The binder covers a largely helical surface on a transcriptional regulator from Capnocytophaga, where isoleucine, valine, leucine and alanine side chains lie among polar and charged ones. All structures and changes in binding described here come from calculations on predicted interfaces, and none is measured.

Target sequence: MARMTKEEQRQKQEHAKLLYTKENITTQKELAERVGVTEKTISQWIEQGQWEKLKQNLIVTRQEQHANMLAELERLNEHVKTLDKGFVNSQLASIRRQLIKDIKDLEAEAVGLSEIISVQVDFLDYVRKTDPKQALSVAGLVDLFIKSKL

Starting minibinder, 92 residues: MSDEERIEELARRVRDIYLYTGDYMKAVEVAVEELEDNIELFKKFLERAKEILDELGKSKDYKILQDAYLYLPFMILIVNLEVKLQEIIESQ

The two are predicted to dock like this:
Amino acid sequence: MARMTKEEQRQKQEHAKLLYTKENITTQKELAERVGVTEKTISQWIEQGQWEKLKQNLIVTRQEQHANMLAELERLNEHVKTLDKGFVNSQLASIRRQLIKDIKDLEAEAVGLSEIISVQVDFLDYVRKTDPKQALSVAGLVDLFIKSKL
Amino acid sequence: MSDEERIEELARRVRDIYLYTGDYMKAVEVAVEELEDNIELFKKFLERAKEILDELGKSKDYKILQDAYLYLPFMILIVNLEVKLQEIIESQ
Repeated sequence: MARMTKEEQRQKQEHAKLLYTKENITTQKELAERVGVTEKTISQWIEQGQWEKLKQNLIVTRQEQHANMLAELERLNEHVKTLDKGFVNSQLASIRRQLIKDIKDLEAEAVGLSEIISVQVDFLDYVRKTDPKQALSVAGLVDLFIKSKL
Repeated sequence: MSDEERIEELARRVRDIYLYTGDYMKAVEVAVEELEDNIELFKKFLERAKEILDELGKSKDYKILQDAYLYLPFMILIVNLEVKLQEIIESQ
């Protein structure tokens, strides 16, 4: 396997970070296999990036990682176009398939979460206009409920 | 600094707190500290926060996760600030 460029390594690092922080895939062997790097590289990234701490800020991280994964997929597809006709090795095909799946899973989760939040905000707005003091209690419960879906 | 500039700067600080910590009570504390001694500015900020909430609720972009994330804490901010403002007015 050819050595990665710095940009390719950065994109793989962002993909692994998403799997670790959002999908709770913390087994270094599985991360290494999914992303196409060594377990040593995964271990270094986890420590240097403090990924356990990042789990607490997942919404912003997911949005950034989604953009980076789309860029990685675009570059991978352009790379495939430069290969000999019809050749895509099994490792490259597996990595592309997994990347597409992870992108689709993240997108579906974001849509579902947005719909749940919208309904809860409408409910809280109704309570606020009816009984402002009750809305304080409801707001706390809604916050906990939404956090349970993250 | 004009009232409008103070309001926009405060809204930006509150937004950043939500985005990067998720701690809506910290955002409420920051807003109350800025506003509690100036009832007219407090009322203006509440009206601006309601406008921001309305804009967030109309977003239909499938990148909406950031907007959806801000939609809830801005509603919670409004709930808390309305109660706090009423308490301040009643204590006069």

The binder's fourth helix makes most of the contacts, from L65 against target A110 to V83 against target P132 and L136. Every swap is in the binder, and each design is built from and compared with the incumbent, the best so far. Swaps carry forward only when a design replaces it.

I76V with V79A ranks far worse than the start. Originally, I76 lies against target A139 and D143, and V79 against target L124, R128, A135 and L136. The variant has no reliable placement, but shortening both side chains plausibly leaves this stretch underpacked.

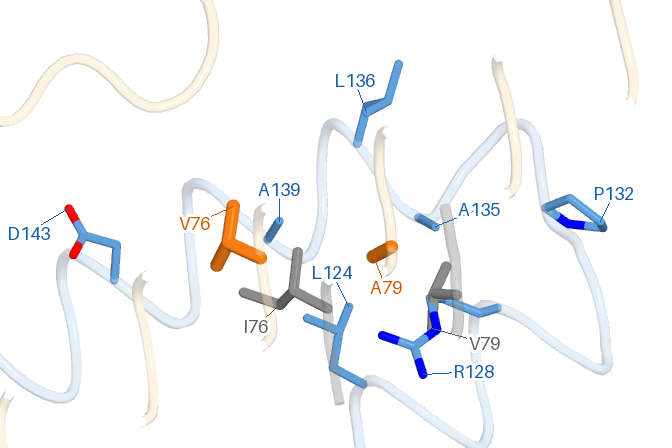
V79A and I76V near target L124, R128, A139 and D143, with old side chains gray, new ones orange and target residues blue. Throughout, dashed lines are the polar contacts of just the one model drawn; the description keeps to bonds found in a majority of the models.

Y20E with M75F is strongly disfavored by the calculation. Y20, in the first helix, covers target V60, while M75 reaches target V121, L124, D125 and R128. The new complex is uncertain; either a charge beside valine or a rigid ring replacing flexible methionine could be responsible.

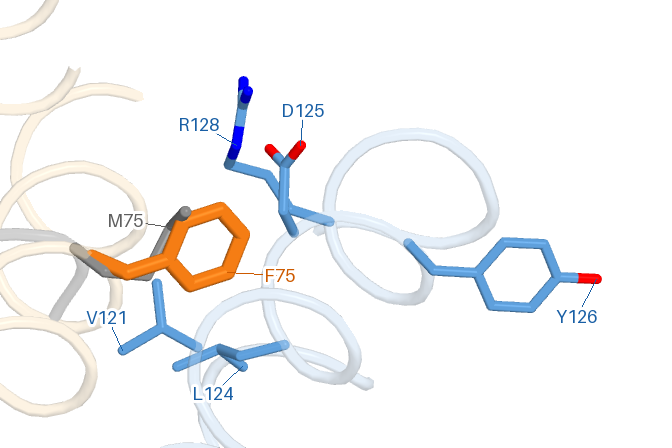
M75F, overlaid on the earlier pose, near target V121, L124, D125 and R128.

For Y69N with I76L, predicted affinity decreases sharply. Asparagine removes the ring that meets target I59, and leucine changes the branching beside target A139 and D143. Either might spoil the fit, though no dependable pose shows how.

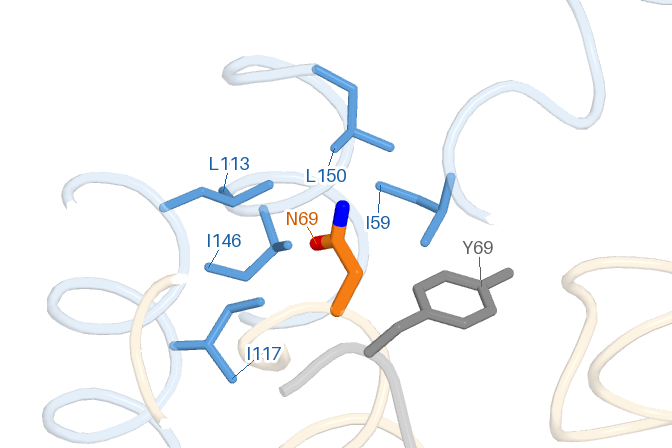
Y69N, overlaid on the earlier pose, near target I59, I117 and I146.

Q66T, Y69M and I76W together rank far worse. The original residues touch target Q63, I59, and the A139 and D143 pair, respectively. The new contacts are unresolved, but tryptophan may be too bulky for the space isoleucine fills.

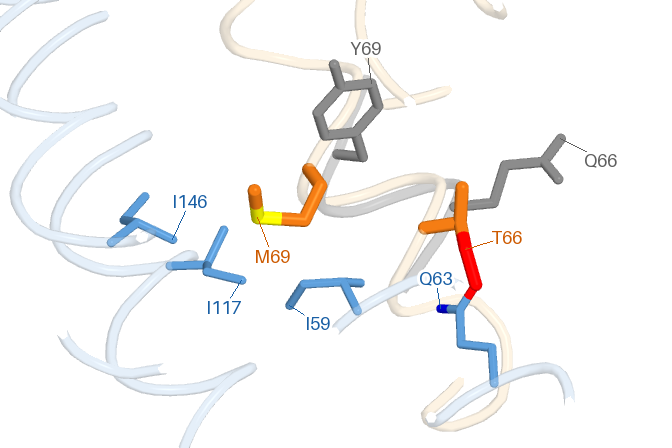
Y69M and Q66T near target I59, Q63, I117 and I146.

With G22A, L65D and L72F, predicted binding is greatly reduced. Loop position 22 still only grazes the target. D65 trades packing on target A110 for a backbone hydrogen bond with target Q63, and F72 adds target L124 and D143 to leucine's partners, V121, V142 and I146. Binder Y20 and A68 lose contacts while I64 gains some, suggesting a shifted interface, perhaps because aspartate suits a nonpolar site poorly.

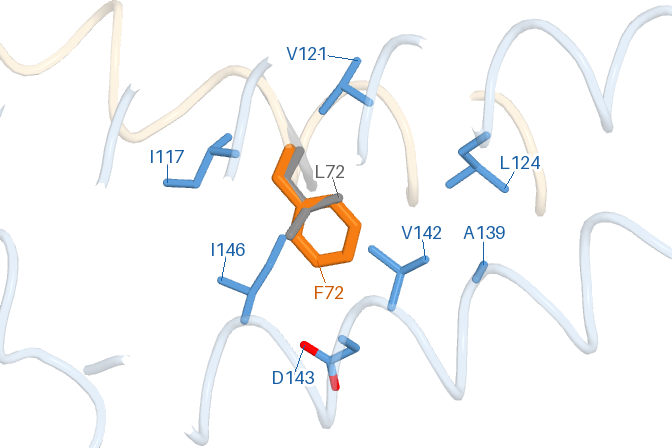
L72F among target V121, L124, V142, D143 and I146.

Y20L with L72Y is predicted to be neutral. L20 lets go of target V60. Y72 keeps target I146, exchanges V121 and V142 for I117 and D143, and hydrogen bonds to that aspartate. The gains may offset the losses.

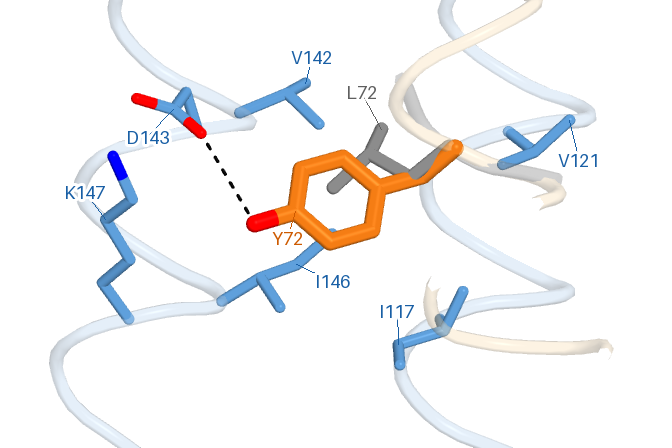
L72Y among target I117, V121, D143 and I146.

L19H with I64L leaves predicted binding essentially unchanged. Position 19 skims target V60 either way. L64 finds target E107 where isoleucine has no steady partner, but binder Y20 loses target V60. The start remains the incumbent.

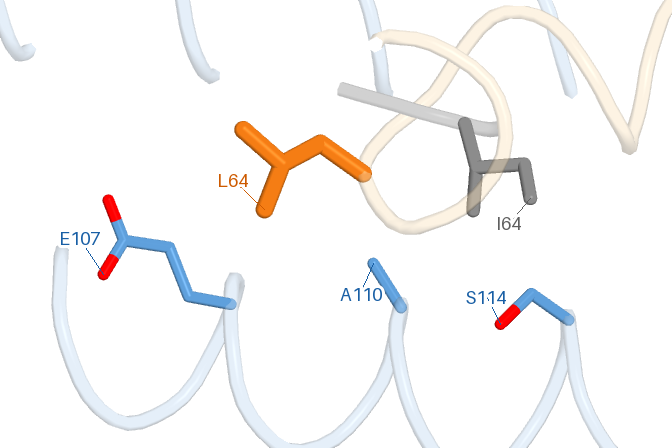
I64L near target E107, A110 and S114.

Q66L with Y71R ranks better and becomes the incumbent. L66 keeps target Q63 and adds I59, a natural partner for a nonpolar side chain. R71 gives up tyrosine's contacts with target I117 and S118, retains V121 and forms a salt bridge with target D122. Binder Y18, Y62 and A68 also gain packing on target K147, H66 and I117, respectively. Either swap could supply the benefit.

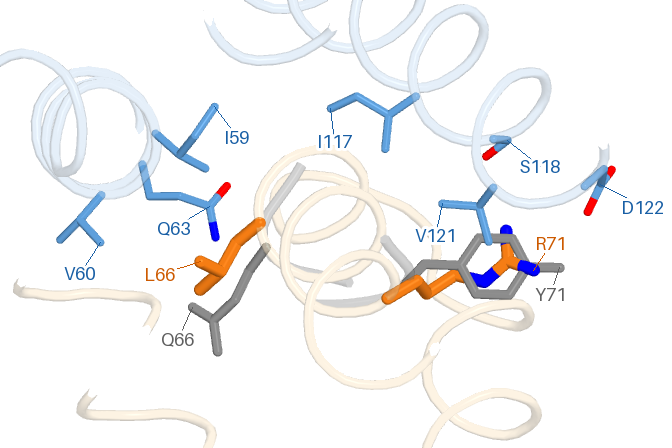
Y71R and Q66L near target I59, Q63, V121 and D122.

K63L with I64M ranks about level with this incumbent. In the loop before the fourth helix, L63 rests on target H66 and E107, whereas lysine only brushes target Q63. However, M64 loses isoleucine's packing and backbone hydrogen bond with target S114, and binder Y62 leaves target H66, apparently an even trade.

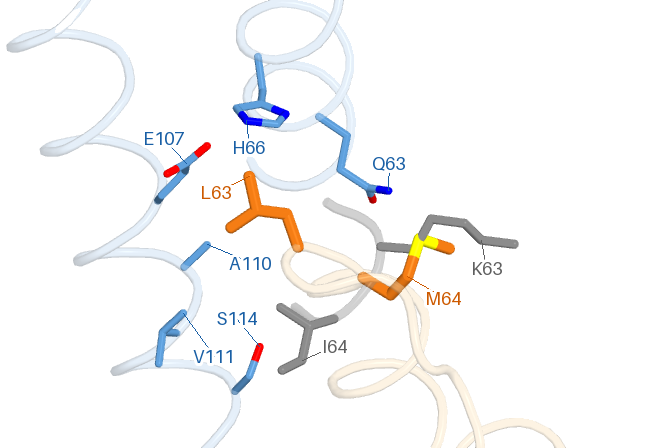
K63L and I64M near target Q63, H66, E107 and S114.

Y62F, I76E and I78Q are predicted to be highly deleterious together. Y62 originally meets target H66 and I78 meets target R128; the variant cannot be placed with confidence. A likely liability is E76, which would bring negative charge beside target D143.

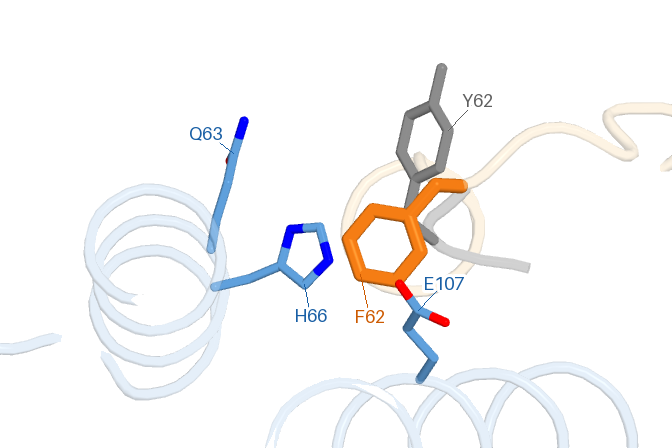
Y62F near target Q63, H66 and E107.

For L66G with L72I, predicted affinity holds roughly steady. Glycine gives up packing on target I59 and Q63, while I72 keeps target I146 and trades V121 for I117. New contacts from binder Y62 to target V111 and binder I64 to target H66 may compensate.

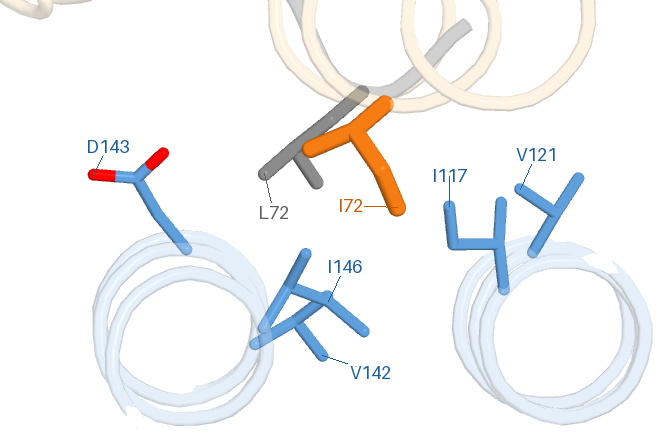
L72I among target I117, V121 and I146.

The calculation strongly disfavors I76V with I78G. V76 still reaches target A139 but no longer D143, and G78 loses target R128. Glycine also tends to destabilize helices, so both lost packing and a looser helix could contribute.

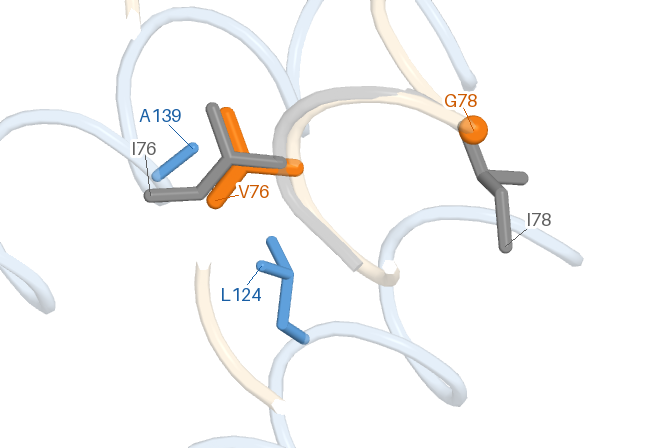
I76V and I78G near target L124 and A139, with the old binder overlaid on the new pose.

T21H with Y62Q ranks about the same as the incumbent. Position 21 has no steady partner before or after, and Q62 only skims the target H66 that tyrosine rests against. That aromatic contact seems dispensable.

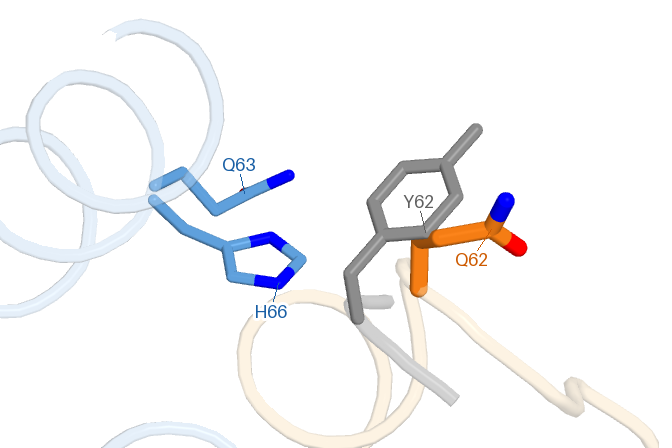
Y62Q near target Q63 and H66.

Predicted binding is about unchanged by Y24L with L72Y. In the second helix, L24 keeps target D143 but loses G140. Y72 leaves target V121 and hydrogen bonds to target D143, while binder Y18 loses its own bond to that aspartate. One donor may simply replace another.

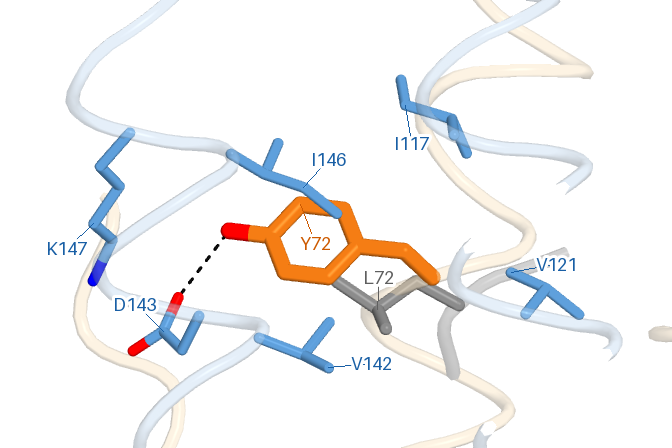
L72Y near target V121, D143, I146 and K147.

K50F, K63F and V83I together rank far worse. In the incumbent, K50 of the third helix sits near the like charge of target R128, K63 grazes target Q63, and V83 lies against target P132 and L136. Removing a repulsion might be expected to help, but the variant has no trustworthy pose, so the contacts cannot say which swap does the harm.

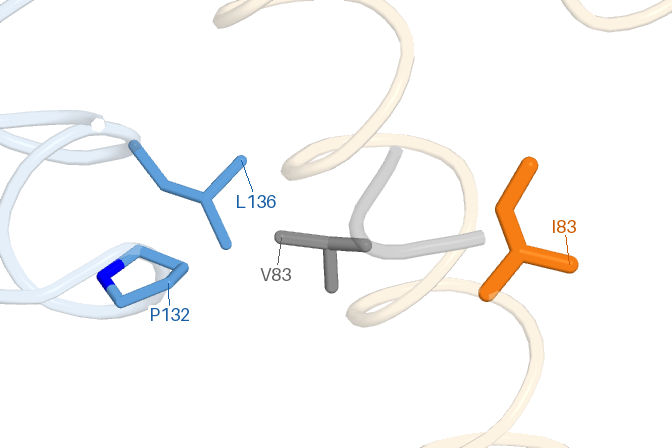
V83I, overlaid on the earlier pose, near target P132 and L136.

A68R with P73V is predicted to be beneficial, and both swaps enter the incumbent. R68 touches target S114 and I117 just as alanine does, position 73 makes no steady contact in either form, and binder R71 loses its salt bridge. The contacts do not explain the gain, though removing a proline may steady the fourth helix.

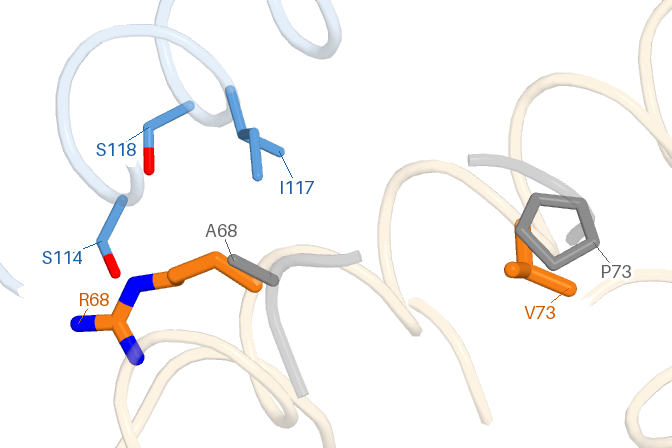
A68R and P73V near target S114, I117 and S118.

With K63W, R68A and E87L, predicted affinity increases, and this design takes over as the incumbent. Where lysine only brushes target Q63, the broad ring of W63 spreads across target R62, Q63, H66 and A110. Position 68 returns to alanine with the same partners, and position 87 has no steady partner either way. Binder R71 gains a hydrogen bond to target S118, while binder I64 and L65 lose their backbone bonds to target S114. The tryptophan is the likeliest source of the gain, although no design isolates it.

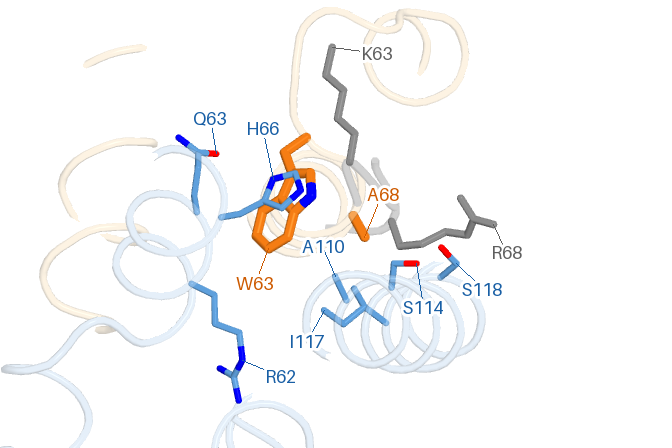
K63W and R68A near target R62, Q63, H66, A110, S114 and I117.

Y69K with V79I is strongly disfavored by the calculation. Tyrosine lies among three target isoleucines, I59, I117 and I146; lysine keeps only I59 and picks up target L150. I79 adds target L124 and L136 to valine's R128 and A135, yet binder W63 loses target R62, H66 and A110. A charge in the nonpolar cluster, or extra bulk at position 79, may nudge the helix out of place.

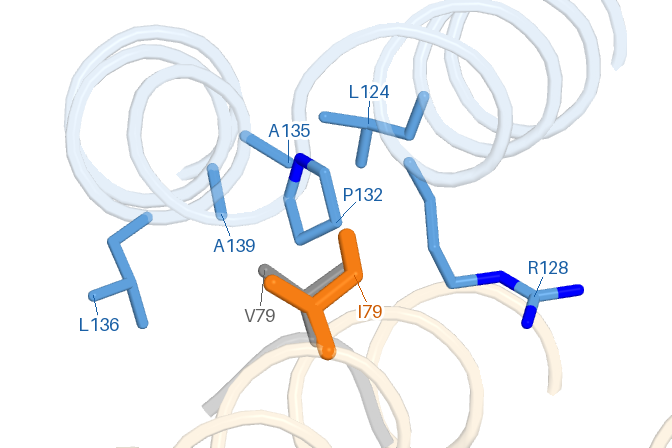
V79I among target L124, R128, A135 and L136.

The best design overall is therefore the one made by K63W, R68A and E87L. It differs from the start by K63W, Q66L, Y71R, P73V and E87L, ranks far better than it, and has a confidently predicted interface.

Final sequence: MSDEERIEELARRVRDIYLYTGDYMKAVEVAVEELEDNIELFKKFLERAKEILDELGKSKDYWILLDAYLRLVFMILIVNLEVKLQLIIESQ

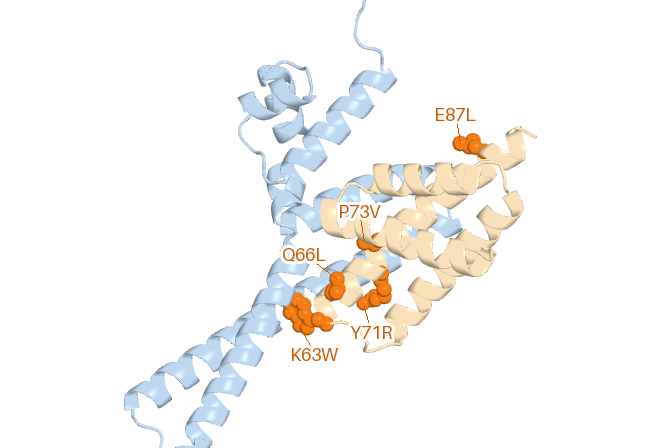
The whole final complex, with the target pale blue, the binder pale orange and side chains that differ from the start as orange spheres.

Against this target, the predictions favor a helix with a closely fitted, mostly nonpolar face. Its center is binder Y69 against target I59, I117 and I146, followed by L72 against target I117, V121 and I146, M75 against target V121, L124 and D125, I76 against target A139 and D143, and V79 against target R128 and A135. Every design that alters position 69, 75, 76 or 79 ranks far worse. Although each carries more than one swap, the cautious choice is to keep tyrosine, methionine, isoleucine and valine there. Position 72 seems more forgiving, since tyrosine and isoleucine both appear in neutral designs.

Around that center, the favored designs carry a large aromatic side chain at binder position 63, leucine at 66 beside target I59, arginine at 71 within reach of target S118 or D122, and valine in place of proline at 73. They also retain the salt bridge from binder E82 to target R128. The calculations disfavor designs that put charge at the binder's packing positions 20, 65, 69 or 76, or that shrink, enlarge or reshape the side chains at 76 and 79.